Mutating a minibinder against a halobacterial cyclase

The starting design is a 64-residue minibinder that lays three helices against a largely hydrophobic surface of its target, a cyclase from Halobacteria. All structures and binding outcomes here are computed predictions, and none has been measured.

Target sequence: MPTYRRRTRIAAPLADVWAFHSRVEGLQRLTPSWVNLQVDGIDRPADATSSNRSGAAGDATVDGDATVDGATTDDAAANDATAELVAGTEIRLSVRPFGIGPRQRVVSRIRDRHAGSGRAYFVDEMATGPLPEWVHTHLFLADGEDTILVDDVHYRLPCRVVTDRLAPATDVGLELAFRDRHRRTKAALE

Starting design: INKKVFDEFIKFLKNIIDADPDELDEKLKSFLESFKKRYKKDGDDDDVILTFSTLFTIVILGYL

In silico complex, binder last:
């Protein structure tokens, strides 16, 4: 399975770097304009956002119910680019590189998320998109007043004919993208 | 995949890999304009579009 990994030091505290990457707004800020990225929606899992609270939602004013007005206003929550992305969240994205051709849809799913003392990470995966597999780990480590950011990708290329033609390009393309993404991260946070 | 286009694209990416964000955006825009001129002149639009699309898929995924 092909992999890509890149490490960088960000001259900013872990809390700031983590907060920036924990929101869809961060993705939008790190993505260059030529990609023409759109966030078409954010779908949270029912059990993560509303099952605990919705199980007690207002129509169960009957008993130990919880009021979940945030869940009942899903449009507002779906449009909140600052909302924390819990595990099970799906982000519906679309891109139109250079404004050419039809928009291409990608669905990213938050597979796992954890924040602790001095260390945080999240894992996203391609639920829908052009590759059969794409799993991206974002690891954040405190280092004094700075943060070490590690991007680690495990991916699978489609069809062996296309894969053989794309293999040299994948390393160069990912290197360019992650080097630029890290430079944009520094520009945003330092 | 058009091998000439593929080799040209890989060479271009390697040449710009160290560019800062503003410089990168400008060089990509410039490359696209030059590329469109050349391939419109040659009349290989469908093959060029397929090759271009394929190669940029990987780059785009690095941002998402």
């Amino acid at each position: 399975m092909p992999t890509y990994r890149r490490r960088t030091r960000i001259a900013a505290p872990l809390a700031d770097v983590w907060a920036f990457h924990s929101r869809v707004e961060g993705l939008q800020r790190l993505t260059p304009s030529w990609v023409n990225l759109q966030v078409d929606g954010i779908d949270r899992p029912a059990d993560a956002t509303s099952s605990n609270r919705s199980g007690a939602a207002g129509d169960a004013t009957v008993d130990g119910d919880a009021t979940v007005d945030g869940a009942t206003t899903d449009d507002a929550a779906a449009n909140d680019a600052t909302a924390e992305l819990v595990a099970g969240t799906e982000i519906r994205l679309s891109v139109r590189p250079f404004g050419i051709g039809p928009r291409q849809r990608v669905v990213s799913r938050i597979r796992d998320r954890h924040a602790g003392s001095g260390r945080a990470y999240f894992v996203d995966e391609m639920a829908t998109g052009p590759l059969p597999e794409w799993v991206h780990t974002h690891l954040f480590l405190a280092d004094g007043e700075d943060t070490i950011l590690v991007d680690d990708v495990h991916y699978r290329l489609p069809c062996r004919v296309v894969t053989d033609r794309l293999a040299p390009a994948t390393d160069v393309g990912l290197e360019l993208a992650f080097r630029d993404r890290h430079r944009r991260t520094k520009a945003a946070l330092e | 995949i058009n091998k000439k286009v593929f080799d040209e694209f890989i060479k271009f990416l390697k040449n710009i890999i160290d560019a800062d964000p503003d410089e990168l955006d400008e060089k990509l825009k410039s490359f696209l304009e030059s590329f469109k001129k050349r391939y419109k002149k040659d009349g290989d639009d469908d093959d060029v579009i397929l090759t271009f699309s394929t190669l940029f898929t990987i780059v785009i995924l690095g941002y998402l």

Binder helix 1 follows the target helix bearing Ala169, Val172 and Leu176, and the loop after it meets target Arg179 and Arg183. Helix 2 crosses target Trp34, Phe98 and Ile100. Helix 3 sets binder Ile60, Leu61 and Tyr63 among target residues that include Val95, Trp134 and Arg181.

Problem 1. True or false: with L32A, the binder is predicted to bind less well than the starting design.

Solution. False; it is predicted to bind better. In helix 2, binder Leu32 touches target Phe98 and Ile100. Alanine keeps only Phe98, while binder Lys29 gains target Trp34, so the smaller side chain may let the helix settle differently. L32A is carried forward.

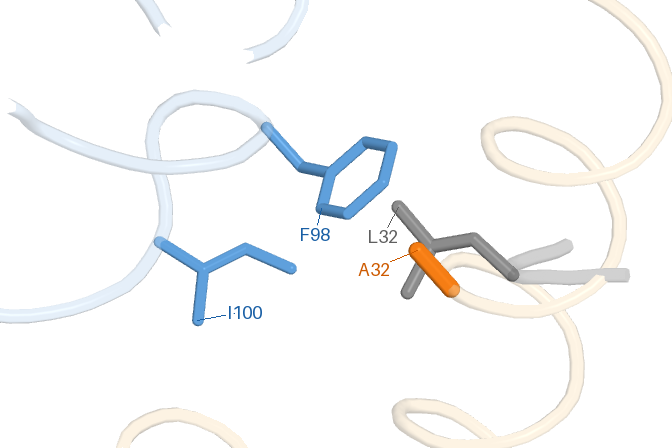
L32A beside target Phe98 and Ile100, with the old side chain gray, the new one orange and target residues blue. In every panel, a dashed line is a polar contact in that particular model; a bond that most other predictions lack is treated as absent in the text.

Problem 2. Would L13N hurt the grip of the best design so far?

Solution. Yes, predicted binding weakens. Binder Leu13, in helix 1, rests against target Val172 and Leu176. Asparagine keeps Val172 and hydrogen-bonds to the backbone of target Ala169, but loses Leu176, and binder Lys14 leaves Val172. The new bond apparently fails to repay the lost hydrophobic contact, and the mutation is dropped.

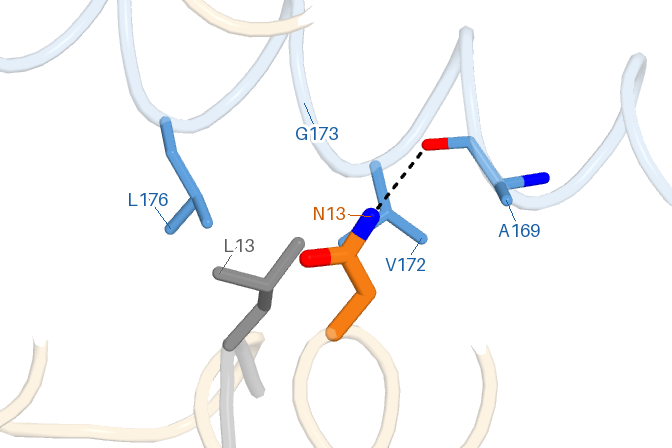
L13N with target Ala169, Val172, Gly173 and Leu176.

Problem 3. Is the F56W variant going to bind the target worse?

Solution. No, it is expected to bind better. In helix 3, binder Phe56 meets target Trp34 and Phe98. Tryptophan keeps both and reaches target Pro97, and its broader ring plausibly covers this ring-rich patch more fully. Binder Phe35 also gains target Ile100. F56W is kept.

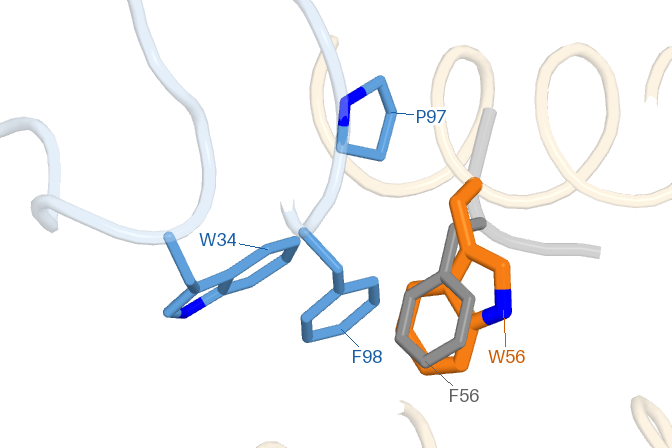
F56W with target Trp34, Pro97 and Phe98.

Problem 4. Weaker or stronger: the binder with F35L?

Solution. Much weaker, by prediction. Binder Phe35, in helix 2, leans on target Ile100, which leucine only grazes. That small change hardly explains so large a drop. Phe35 stays.

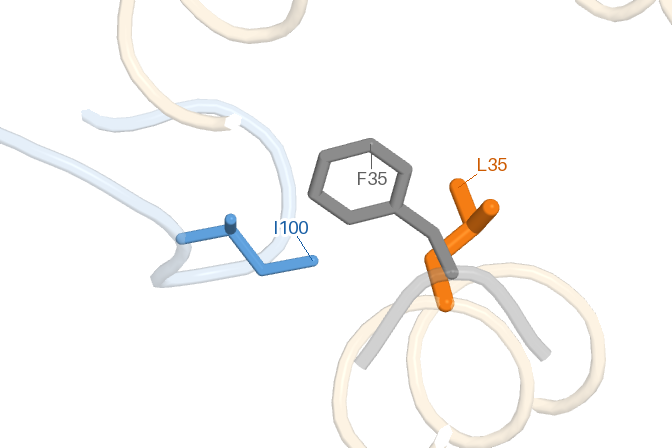
F35L beside target Ile100.

Problem 5. True or false: L13N lowers predicted binding when added to the design carrying L32A/F56W.

Solution. True, modelled binding falls. Here binder Leu13 lies against target Gly173, whereas asparagine touches Val172 instead. A polar amide may suit this nonpolar stretch poorly, even though binder Asp18 gains a salt bridge to target Arg179. The mutation is set aside.

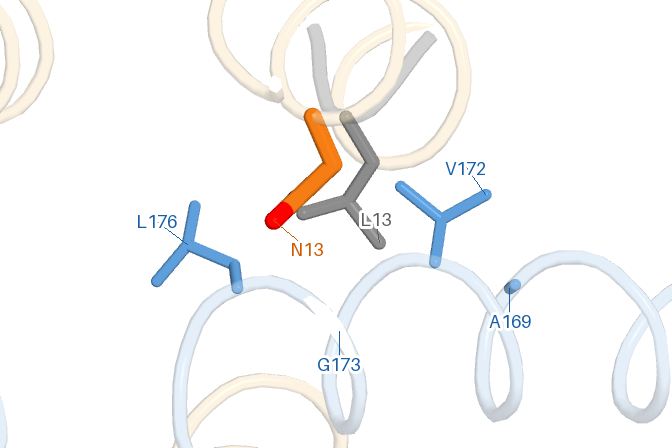
L13N near target Ala169, Val172, Gly173 and Leu176.

Problem 6. Would L24F/L28P/F52P/L61V loosen the binder's hold?

Solution. Yes, predicted binding is far weaker. Beforehand, binder Leu24 touches target Leu176 and Asp180, binder Leu28 and Phe52 share target Phe98, and binder Leu61 nests among target Met126, Pro130, Leu131 and Trp134. The variant cannot be placed reliably, so its contacts are unknown. Prolines may disrupt helices 2 and 3, but no mutation is isolated, and none is kept.

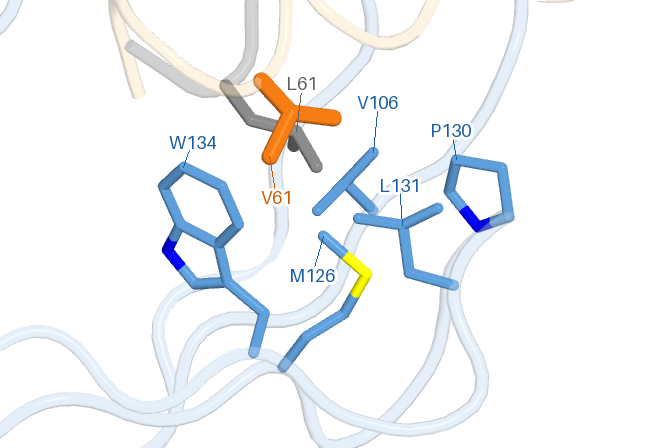
L61V with target Val106, Met126, Pro130, Leu131 and Trp134.

Problem 7. Is the I17V variant going to bind worse?

Solution. No, about equally in the prediction. Binder Ile17, in the loop after helix 1, touches target Val172, Glu175 and Leu176. Valine retains only Val172 of these but preserves the backbone hydrogen bond to target Arg179, suggesting that the extra reach is dispensable. Ile17 remains.

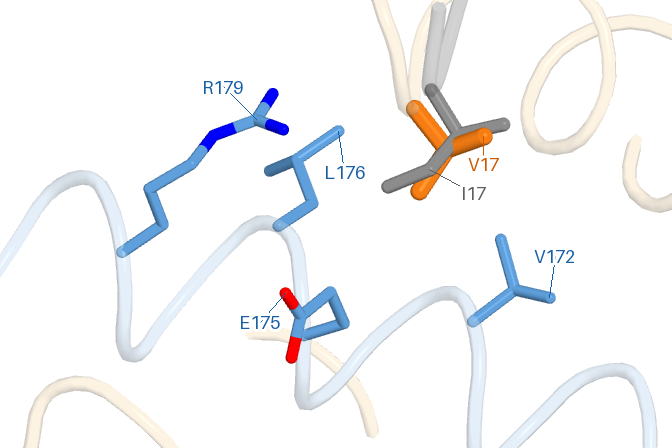
I17V with target Val172, Glu175, Leu176 and Arg179.

Problem 8. Weaker or stronger: the binder with L24I?

Solution. Neither; computed binding is about the same. In helix 2, binder Leu24 meets target Leu176 and Asp180. Isoleucine holds only Leu176, and that hydrophobic contact may be enough. The best design so far is unchanged.

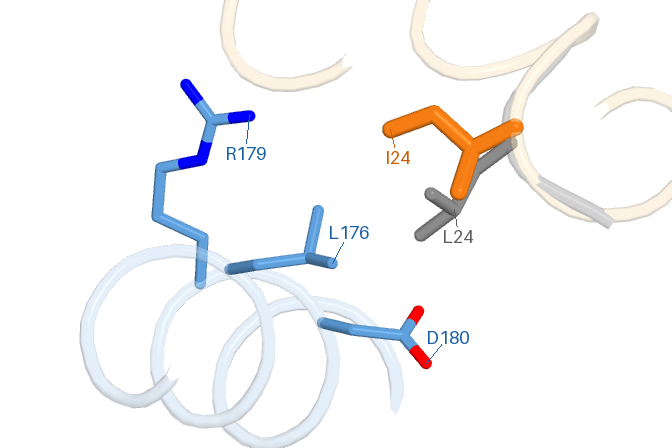
L24I with target Leu176, Arg179 and Asp180.

Problem 9. True or false: with F6L/S53D/V59I/L64F, predicted binding falls below that of the best design so far.

Solution. True, it is predicted to fall far below. Binder Leu6 trades target Arg165 for Ala169, binder Ile59 adds target Trp34, and binder Phe64 adds target Leu27 and Leu37. Binder Ser53 skims target Pro97 and Ile100, while aspartate finds no lasting partner. Charge near that nonpolar loop, or crowding by the larger side chains, could be responsible. All four are dropped.

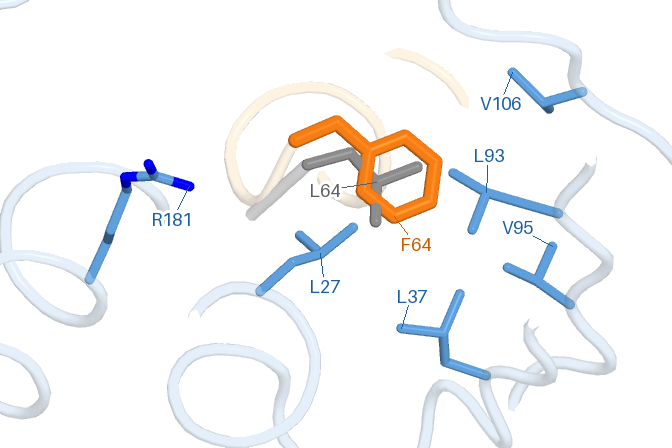
L64F with target Leu27, Leu37, Leu93, Val95, Val106 and Arg181.

Problem 10. Would L64I hurt the binder's grip?

Solution. No, predicted binding holds steady. The binder's terminal Leu64 touches target Leu93 and Val106, and isoleucine adds target Leu27 without evident benefit. Either aliphatic side chain seems to suit this hydrophobic pocket. Leu64 stays.

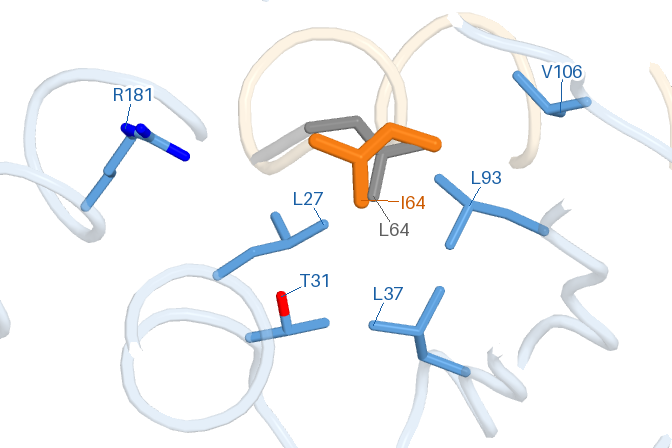
L64I among target residues including Leu27, Leu37, Leu93 and Val106.

Problem 11. Is the L13N/L28V/K36M/S53I variant going to bind worse?

Solution. No, it is predicted to bind better. Binder Asn13 touches target Val172 and Leu176 in place of Gly173. In helix 2, Val28 keeps target Trp34 and Phe98, and Met36 keeps target Ile100 while shedding lysine's charge, which may suit that nonpolar partner. Binder Ile53, like the serine before it, only brushes the target. Binder Ile1, Phe6 and Phe9 gain target Leu166, Pro168 and Ala169, respectively, although binder Phe35 loses Ile100. No single mutation can take the credit, and L13N alone lowers predicted binding in earlier rounds. All four are carried forward.

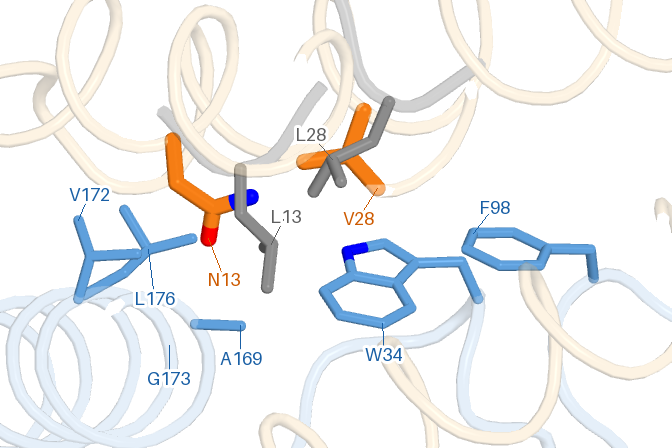
L13N/L28V with target Trp34, Phe98, Ala169, Val172, Gly173 and Leu176.

Problem 12. Weaker or stronger: the binder with F9R/D18W/I60R/Y63R?

Solution. Far weaker, as modelled. Beforehand, binder Phe9 covers target Ala169 and Gly173, binder Asp18 pairs with target Arg179 and Arg183, and binder Ile60 sits among target Trp34, Val35, Val95 and Pro97. Binder Tyr63 hydrogen-bonds to target Asp180. The variant has no trustworthy placement. Burying arginines and removing salt bridges are both plausible costs, and the set is discarded.

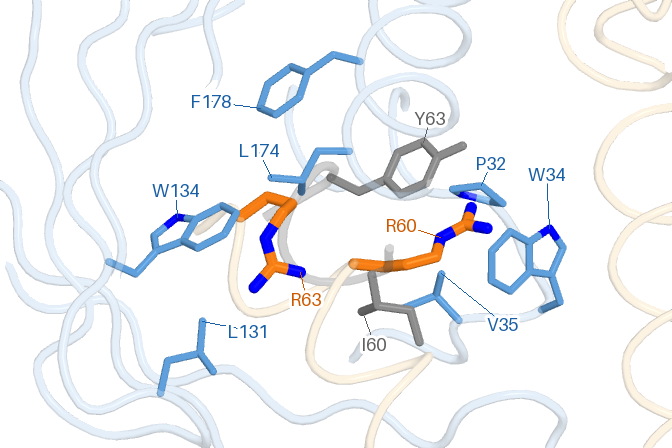
I60R/Y63R, with the variant laid onto the earlier design's pose, near target residues including Pro32, Trp34, Val35 and Trp134.

Problem 13. True or false: with L24D/D25N/G62S/L64I, the binder is expected to bind less well.

Solution. False; it is expected to bind about as well, though in a shifted position. Binder Asp24 loses leucine's contacts with target Leu176 and Asp180, and binder Asn25 exchanges target Trp34 and Arg184 for a hydrogen bond to Arg179. Binder Ser62 meets target Trp134 and Phe178 in place of glycine's backbone bond to Arg181, and binder Ile64 adds target Leu37 and Leu93. Gains may offset losses. None is adopted.

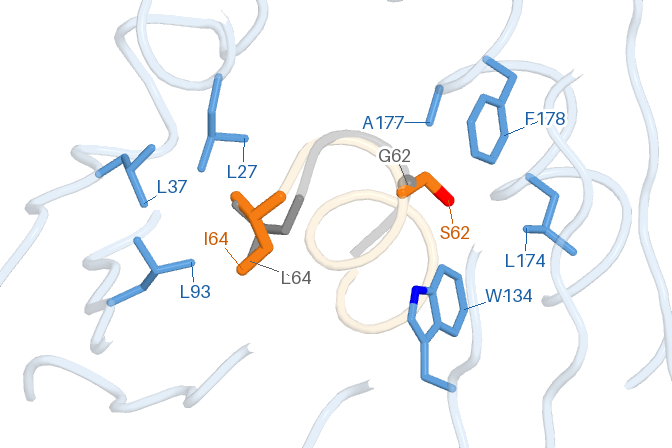
G62S/L64I among target residues including Leu37, Leu93, Trp134 and Phe178.

Problem 14. Would A19D weaken the binder's hold?

Solution. No, computed binding stays about level. Binder Ala19, in the loop, hydrogen-bonds to target Arg183 through its backbone, and aspartate does the same, which probably explains why the side chain matters little. Ala19 remains.

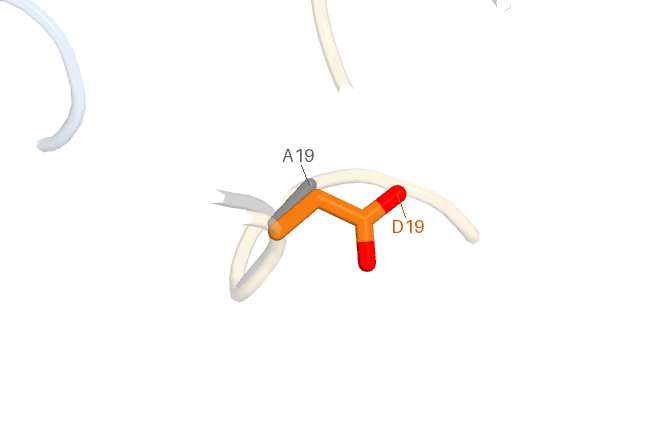
A19D, with no target residue close enough to be drawn.

Problem 15. Is the F6L variant going to bind worse?

Solution. No, it is predicted to bind about equally. In helix 1, binder Phe6 spans target Leu166, Pro168 and Ala169. Leucine keeps only Ala169, so the ring's wider coverage seems to add little. Phe6 stays.

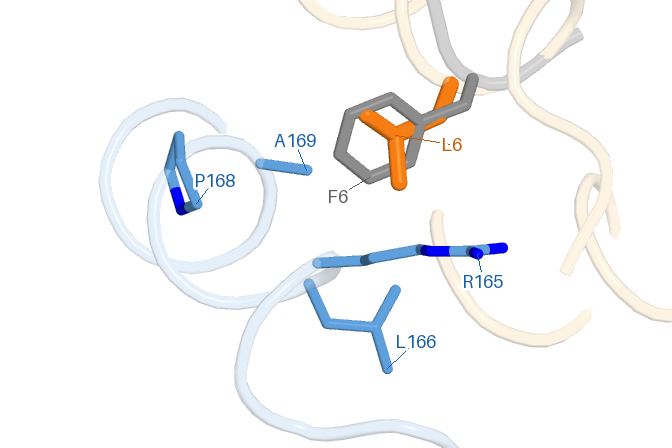
F6L with target Arg165, Leu166, Pro168 and Ala169.

Problem 16. Weaker or stronger: the binder with I53M?

Solution. Neither, by prediction. Binder Ile53, in helix 3, scarcely reaches target Gln104, while the longer methionine lies against target Pro97. This position may be too peripheral for that contact to count. Ile53 is retained.

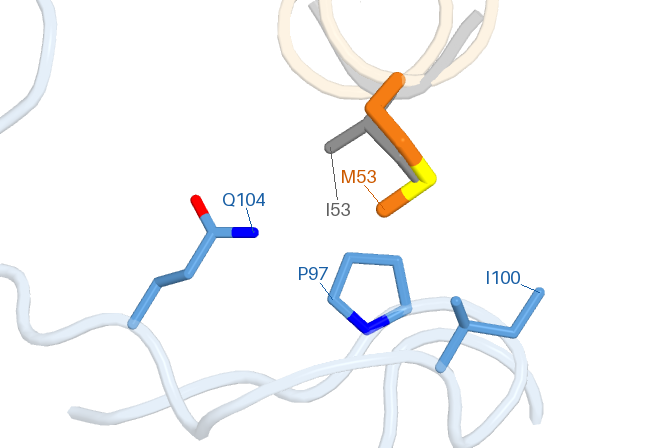
I53M with target Pro97, Ile100 and Gln104.

Problem 17. True or false: D18T/L24K/V59H/L64F lowers predicted binding.

Solution. True, and the predicted loss is large. Binder Thr18 gives up the salt bridges to target Arg179 and Arg183, and binder Lys24 loses target Leu176 and Asp180. Binder His59 adds target Trp34, Leu176 and Ala177 to valine's contact with Gly173, whose backbone it hydrogen-bonds. Binder Phe64 swaps target Val106 for Leu27, Leu37, Leu93 and Val95. Lost charge pairing or excess bulk may outweigh the additions, but the round cannot separate them. Nothing is kept.

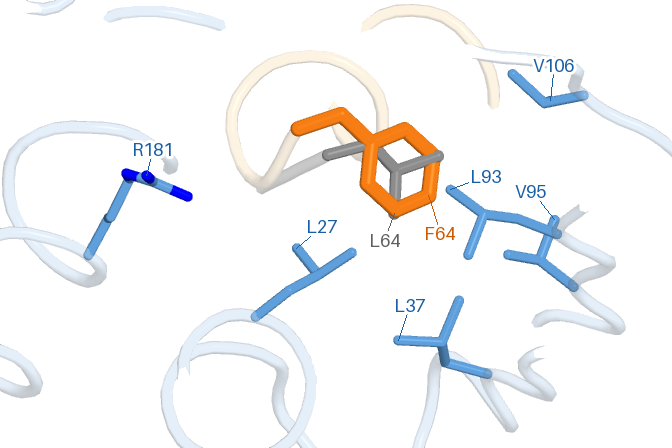
L64F beside target Leu27, Leu37, Leu93, Val95, Val106 and Arg181.

Problem 18. Would L24D on its own hurt the binder's grip?

Solution. Yes, it greatly weakens predicted binding. Binder Leu24 lies against target Leu176 and Asp180, whereas aspartate merely grazes target Arg183. It probably both removes hydrophobic cover and repels Asp180. In round 13, the accompanying mutations and shifted position may compensate for this. Leu24 stays.

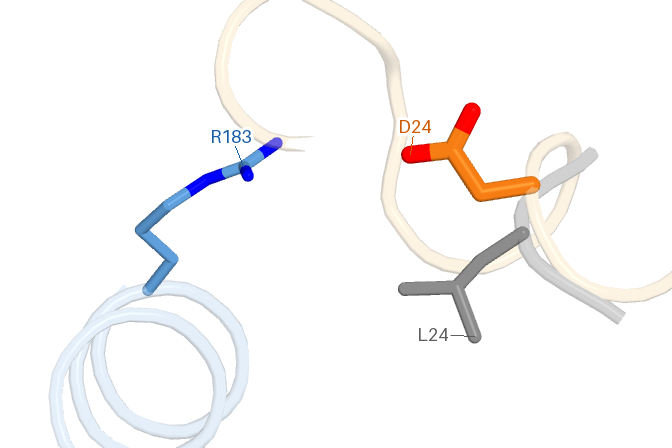
L24D near target Arg183, with the old binder laid onto the new pose.

The best design overall comes from round 11 and carries L13N/L28V/L32A/K36M/S53I/F56W. It is predicted to bind far better than the starting design, and its interface is modelled with confidence.

Final design: INKKVFDEFIKFNKNIIDADPDELDEKVKSFAESFMKRYKKDGDDDDVILTFITLWTIVILGYL

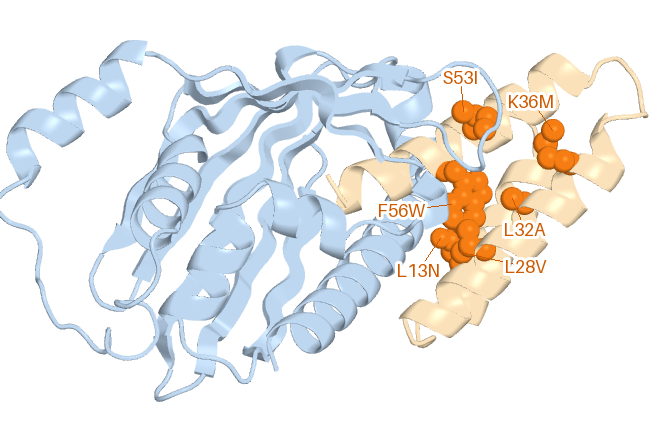
The whole final complex, with the target pale blue, the binder pale orange and side chains that differ from the start as orange spheres.

The predictions favor a mostly hydrophobic binder face with a polar edge. Around target Trp34 and the loop from Pro97 to Ile100, single mutations support tryptophan at binder position 56, a small alanine at 32 and phenylalanine over leucine at 35. Binder Asn13, Val28, Met36 and Ile53 are favored only as a group; changed alone, position 13 prefers leucine. Binder positions 24, against target Leu176, and 64, near target Val106, suit either leucine or isoleucine.

In helix 3, binder Ile60, Leu61 and Tyr63 make broad nonpolar contacts, while binder Asp18 and Asp25 pair with target Arg179, Arg183 and Arg184, although none of these is tested alone. Binder positions 6, 17, 19 and 53 tolerate the single substitutions tried. The predictions disfavor a lone aspartate at 24 and, less certainly because the mutations come in groups, prolines within the helices, arginines on the hydrophobic face and extra bulk at 59 and 64.